Reading a minibinder's interface with GldM

The target is a Bacteroidota protein containing a C-terminal domain of the gliding motility-associated protein GldM.

Target sequence: MDETAGNRLETVISNNLSNHDFYIRRSDIRVRQENVTMNLNASIKFRRPDSLMISVRSGIGVEAGKGFLTGDTVIVNDRFNRKLMVGDPEEIRSKYGIDPALIYVILGDLIVGKDDYRSLLNCQKGEFRRQYDVGGRTVEYTVDCQRKKVRKVYLEGDVRTGNITILLSGIVKDGNITYPEKIAINDDLKELDIEIQIKRIESPWSGSVGTVGGQGYRVVKIR

Starting design: SRRRRRRRFRKLLKKLEKIVRKLLKDGSLKPEQKAAFYKLVADFLAKEDIDLDSPLVSAFLQFEVAIDTGKEKPIKKALKALKKAAKEL

Backbone model:
């Protein structure tokens, strides 16, 4: 741990995956809800400053869904229902209580306001833990001070949502990025457990983030 | 040809119905039976060059999810929807 050179939150934030062009070429996802288990595969393409494309493949090898996210746009191709859903991240947050930027938090990014970047990283026994109020919701990050990466997130529930715990483990450095090999998510209200294993990641990468598809689909606006 | 594609779908459907009967009798599929299911569907979709945006692909995805529930009513509903979507082959 380098307490003299990196004693501020911005050192953790500089390790955010979202500060790099990254491409998770393969991740394995296991979803368990109410005794039903699904196995999926996902890829994620990210291009700075904020373009993210996620593609999810089912066990039969078909892309089941695709999502495109920017700071002001959400587009989801739901191939199950043949719907193309379009929305505004701000509207989604206000209506569903879910910030679309949560995807970056799931990947181990420390997402806080810019006023907090220069805050001290006061480590105790190799970890730093602090609560933030984000959109009326309490978020607690636990930072691994040696690796300068988030290893646990706790999102306190409200009247509509359960408590969500995210555990990030197997934190490794590969070239210019640091990322968790394993991500475990629990939503206690929905009785939902998700396990993600990142199998192959590249940074930097070249190419297009692609398009969402969905030609001939019903278009639905998320309000 | 369209006739050949429909005949191959009917053959696939017979195999899928056998898997469903086994699933409903046993309550779950063994790992090798689930792998056989995935391969049967994946091979059909690739060989027949099925448009991913078509209703048939949506129906196969919904059938896959129904199989994972292990429950008769969702599975039979999804299988009926699959047969309906295949009429456009």

All structures and changes in binding described here come from calculation, not experiment.

The 89-residue binder meets the target through its second and third helices and the loop between them. Its F37, Y38 and V41 gather around the target's I60, while its E64 hydrogen-bonds to that target loop. Binder L61 lies against target I60, V62, A64, R79 and F80, and binder D53 forms a salt bridge with target R79. Mutated positions below always belong to the binder.

1. The first design changes Y to F at position 38, beside target G59 and I60, and L to I at position 61, amid the target's hydrophobic side chains. Predicted binding is reduced, so the starting design stays. Binder F38 keeps both contacts, but I61 loses target I60. Isoleucine branches closer to the backbone and may fit less well.

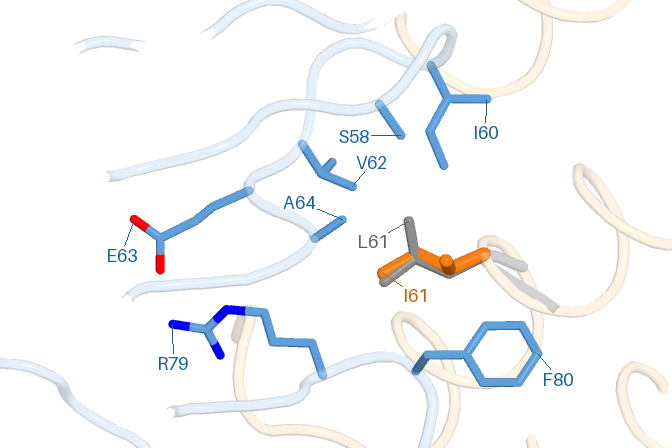
L to I at position 61 near target I60, V62, A64, R79 and F80, with the old side chain gray, the new one orange and target residues blue. Each close-up shows one of several predicted models, with close polar atoms joined by dashes; the description keeps to bonds found in a majority of the models.

2. V to A at position 41 and A to G at 42 shrink residues that respectively pack against and graze target I60. The modelled interface improves, making this the best design so far. Both contacts persist, and binder D53 trades its hydrogen bond to target Y217 for one to the G214 backbone. Smaller residues may ease the helix's approach, though the contacts offer no clear explanation.

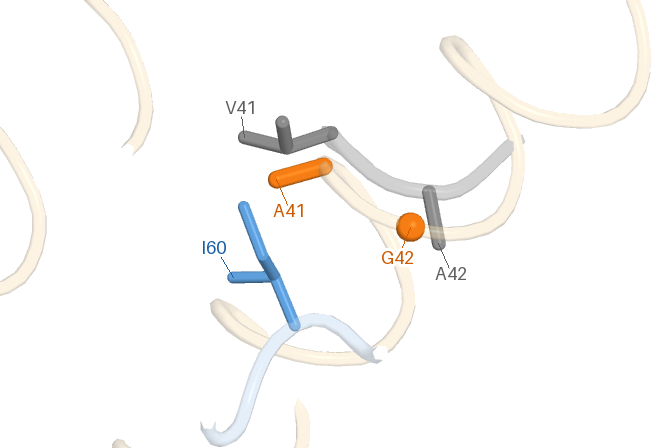
V to A at position 41 and A to G at 42, with target I60.

3. Next come Y to Q at position 38, P to Q at 55 and V to Y at 65, which touch target G59 and I60, R82, and F80 respectively. The combination is predicted to be beneficial and is carried forward. Binder Q38 preserves the packing, Q55 hydrogen-bonds to target R82, and Y65 also reaches target V36 and M38. Either addition could contribute.

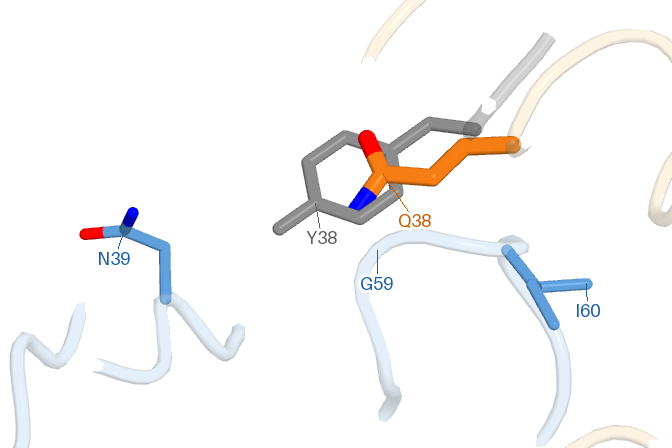
Y to Q at position 38, with target G59 and I60.

4. Q to R at position 62 replaces a hydrogen-bond partner of the target's F80 backbone, and Y to V at 65 removes the ring touching target V36, M38 and F80. Predicted binding is essentially unchanged, and design 3 stays. Binder R62 keeps the bond and adds one to target N81, perhaps offsetting V65's shorter reach and the lost bond from binder Q55.

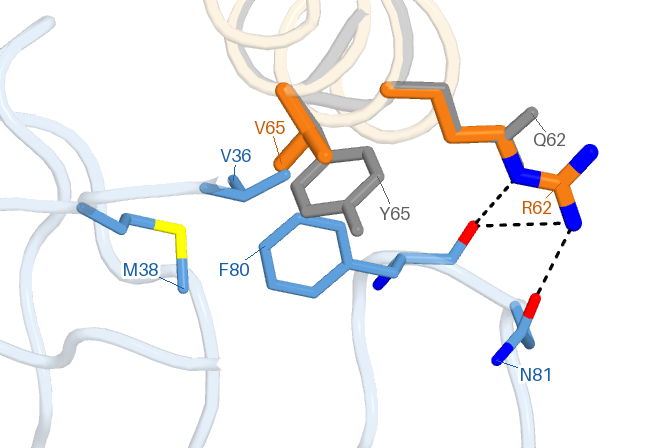
Q to R at position 62 and Y to V at 65, with target V36, M38, F80 and N81.

5. D to S at position 53 replaces the aspartate linked to target R79, R82, G214, Q215 and Y217. L to H at 61 alters the contact with target V62, A64, R79 and F80. The pair is strongly disfavored by the calculation, which finds no reliable binding position. Removing a charge partner and putting a polar ring among hydrophobic residues could each be responsible.

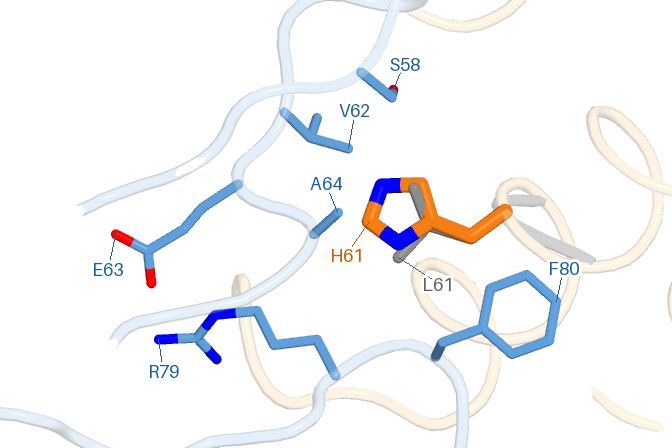
L to H at position 61, overlaid on the earlier pose, with target V62, A64, R79 and F80.

6. This design combines D to Y at position 53, the salt-bridge site, with Q to Y at 55 and S to P at 58, both against target R82. The serine also bonds to the target's F80 backbone. The modelled interface deteriorates. Binder Y53 finds no stable contact, while Y55 and P58 only pack against target R82. Lost polar interactions are the likely cost.

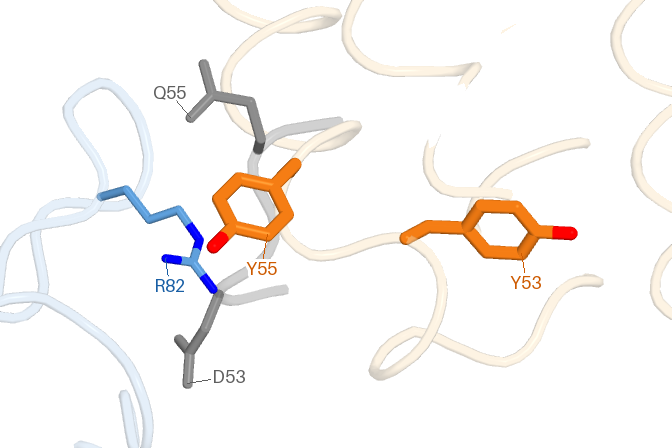
D to Y at position 53 and Q to Y at 55, with target R82 and the old binder overlaid on the new pose.

7. L to W at position 52 and D to Y at 53 replace two loop residues bonded to target R79, while V to M at 57 lengthens one grazing target V62. These mutations are expected to hurt. Neither aromatic residue settles on the target. Binder M57 gains packing and D51 takes over the salt bridge, apparently without replacing the loop's original network.

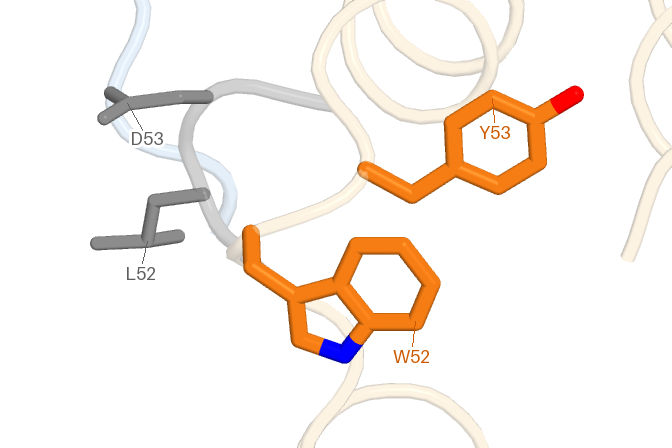
L to W at position 52 and D to Y at 53, with the old binder overlaid on the new pose.

8. Q to D at position 38 and A to V at 41 both face target I60, and L to D at 52 replaces a contact with target V62. The set is predicted to be neutral and is not kept. Binder D38 and V41 still pack, and D52 retains the bond to target R79. That bond uses the binder's backbone, which may explain the tolerance.

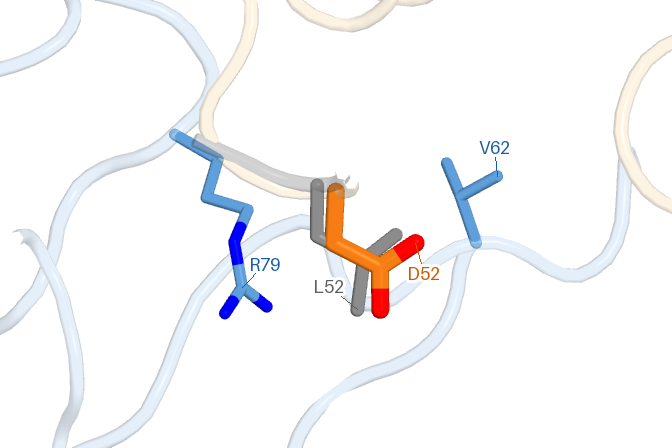
L to D at position 52, with target V62 and R79.

9. Here the mutations are L to V at position 45, against target V62; S to E at 54, barely reaching target R82; and Q to F at 62, bonded to target F80. Predicted binding is greatly reduced. Binder E54 gains a salt bridge to target R79, but F62 cannot make glutamine's hydrogen bond, and binder Q38 leaves target G59 and I60. The losses seem to dominate.

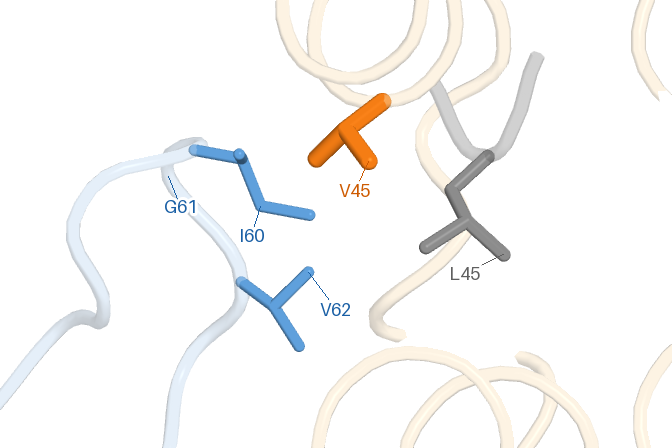
L to V at position 45, with target I60, G61 and V62.

10. G to S at position 42 and F to I at 60 change residues that skim target I60, alongside Q to T at 62, the partner of target F80. The calculation disfavors this design. Binder S42 bonds to the target's I60 backbone, but T62 hardly reaches F80, and binder Q55 leaves target R82. Threonine may be too short for the bond.

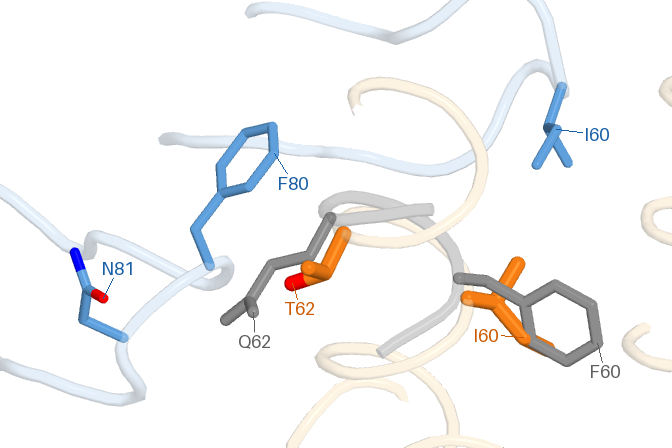
Q to T at position 62 and F to I at 60, with target I60, F80 and N81.

11. K to Y at position 34, which brushes target T37, joins Q to M at both 38 and 62, against target I60 and F80 respectively. The result is predicted to be deleterious. Binder Y34 has no lasting contact. Both methionines pack, but M62 lacks the hydrogen bond to target F80, a plausible cause.

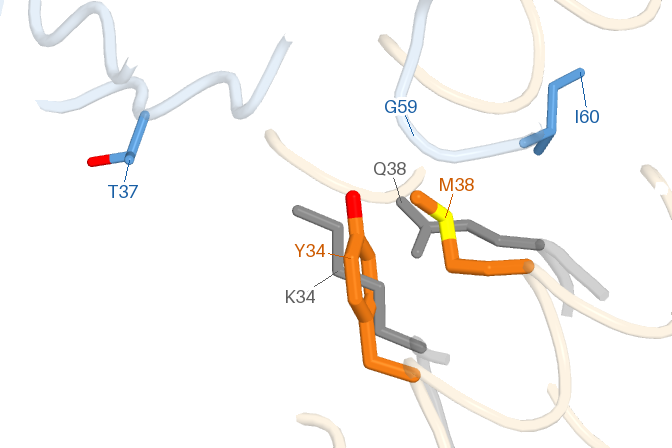
Q to M at position 38 and K to Y at 34, with target T37, G59 and I60.

12. A to D at position 41, L to Y at 45 and T to I at 69 change residues touching target I60, V62 and, faintly, V36. The modelled interface deteriorates sharply. All three new residues pack against those partners, but binder Q38, L52 and Q55 lose contacts. A charge beside target I60, or tyrosine's bulk, may disturb the fit.

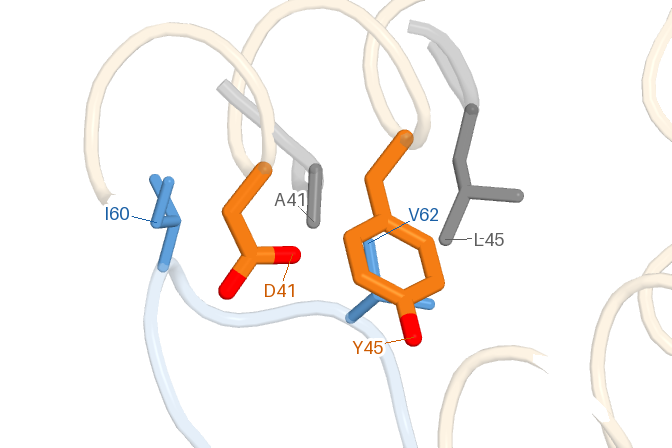
L to Y at position 45 and A to D at 41, with target I60 and V62.

13. Q to W at positions 38 and 62, facing target I60 and F80, accompanies L to I at 61, against target V62, A64, R79 and F80. This is expected to hurt considerably. The contacts survive, including the bond to target F80, and so do not explain the drop. Isoleucine at 61 is a suspect shared with design 1, but is never tested alone.

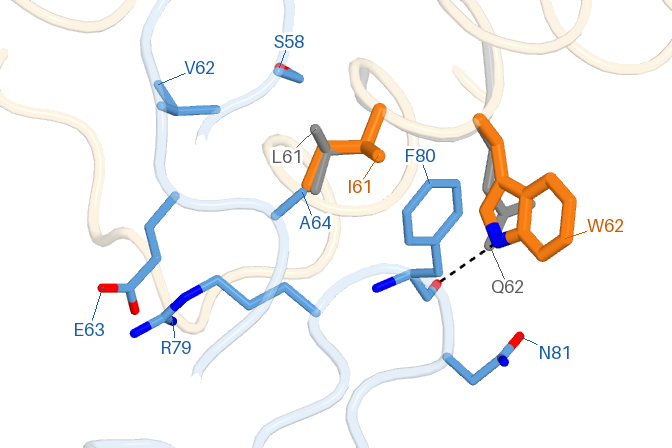
L to I at position 61 and Q to W at 62, with target V62, A64, R79, F80 and N81.

14. S to D at position 58 replaces a bond to the target's F80 backbone. With it come F to Y at 60, grazing target I60, and Y to M at 65, against target V36, M38 and F80. Predicted binding falls steeply. Binder Y60 and M65 both pack, and D58 pairs with target R79 and R82, but binder D53 loses its salt bridge. The aspartates may compete.

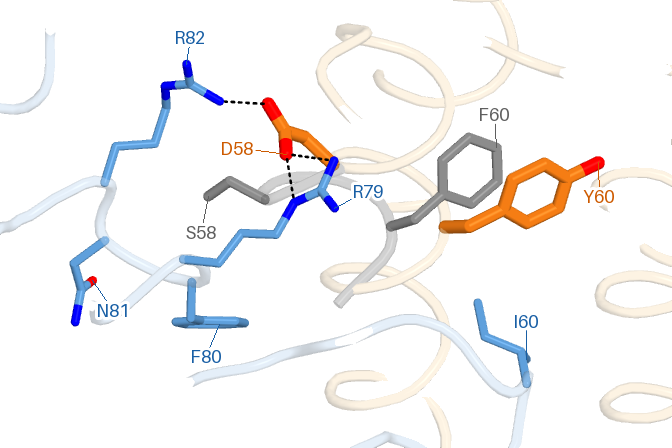
S to D at position 58 and F to Y at 60, with target I60, R79, F80 and R82.

15. Q to N at position 62 shortens the partner of target F80. Y to V at 65 and D to A at 68 shrink residues near target V36 and M38. This design is favored by the calculation and becomes the best so far. Binder N62 keeps the hydrogen bond, V65 touches only target F80, and binder K34 now bonds to the target's T37 backbone. A68 remains peripheral, though shedding a charge near hydrophobic residues may help.

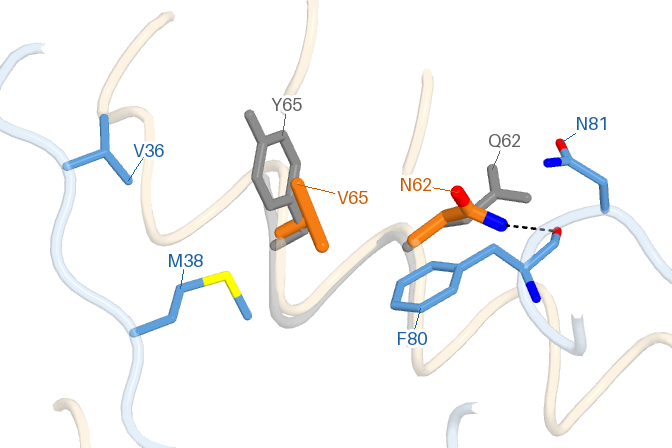
Y to V at position 65 and Q to N at 62, with target V36, M38, F80 and N81.

16. S to A at position 54 and V to T at 57 alter residues that only brush target R82 and V62 respectively. The pair is predicted to be strongly deleterious. Their own contacts stay faint, yet binder L52 and D53 lose their bonds to target R79 and R82. The original residues may hold the loop in shape.

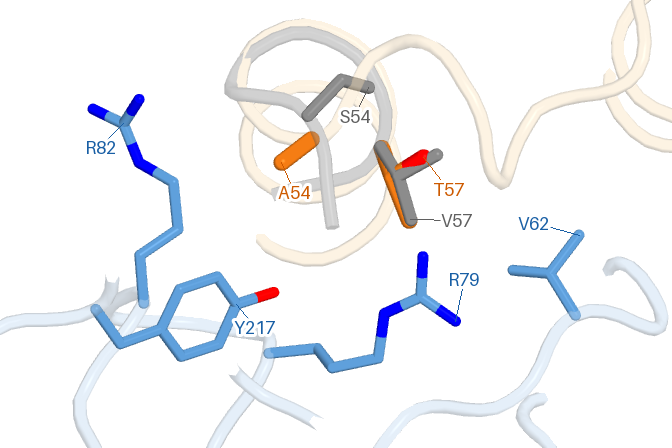
V to T at position 57 and S to A at 54, with target V62, R79, R82 and Y217.

Design 15 is the best overall, with a confidently modelled interface and much better predicted binding than the start. It carries Q38, A41, G42, Q55, N62 and A68, with position 65 back to valine.

Final design: SRRRRRRRFRKLLKKLEKIVRKLLKDGSLKPEQKAAFQKLAGDFLAKEDIDLDSQLVSAFLNFEVAIATGKEKPIKKALKALKKAAKEL

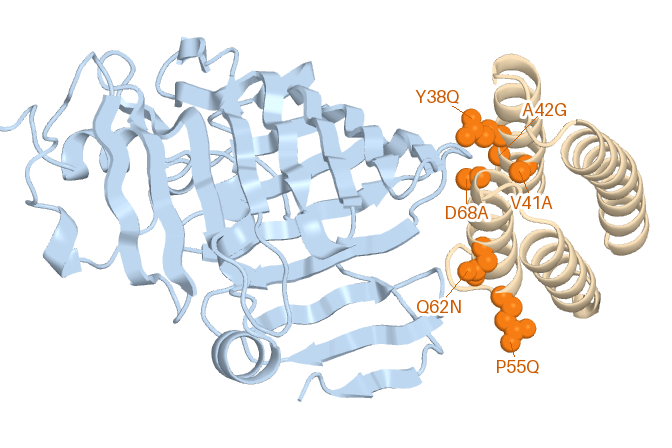
The final complex, with the target pale blue, the binder pale orange and side chains that differ from the start as orange spheres.

Mutations always come in groups here, so preferences at single positions remain inferences. The predictions favor a binder with aspartate at 53 paired with target R79, supported by serine at 54 and valine at 57. They favor leucine at 61 against target V62, A64 and F80, with serine at 58 and a hydrogen-bond donor such as asparagine or glutamine at 62 meeting the target's F80 backbone. Around target I60 and V62, the favored binder keeps F37, L45 and E64 and has small, uncharged residues at 41 and 42. Positions 38 and 65 appear more flexible.

The calculations argue against aromatic residues at binder positions 52 and 53, nonpolar ones at 62, and replacing L61. Extra acids at 54 or 58 also look best avoided: both gain salt bridges to the target's arginines, yet both belong to designs with much weaker predicted binding.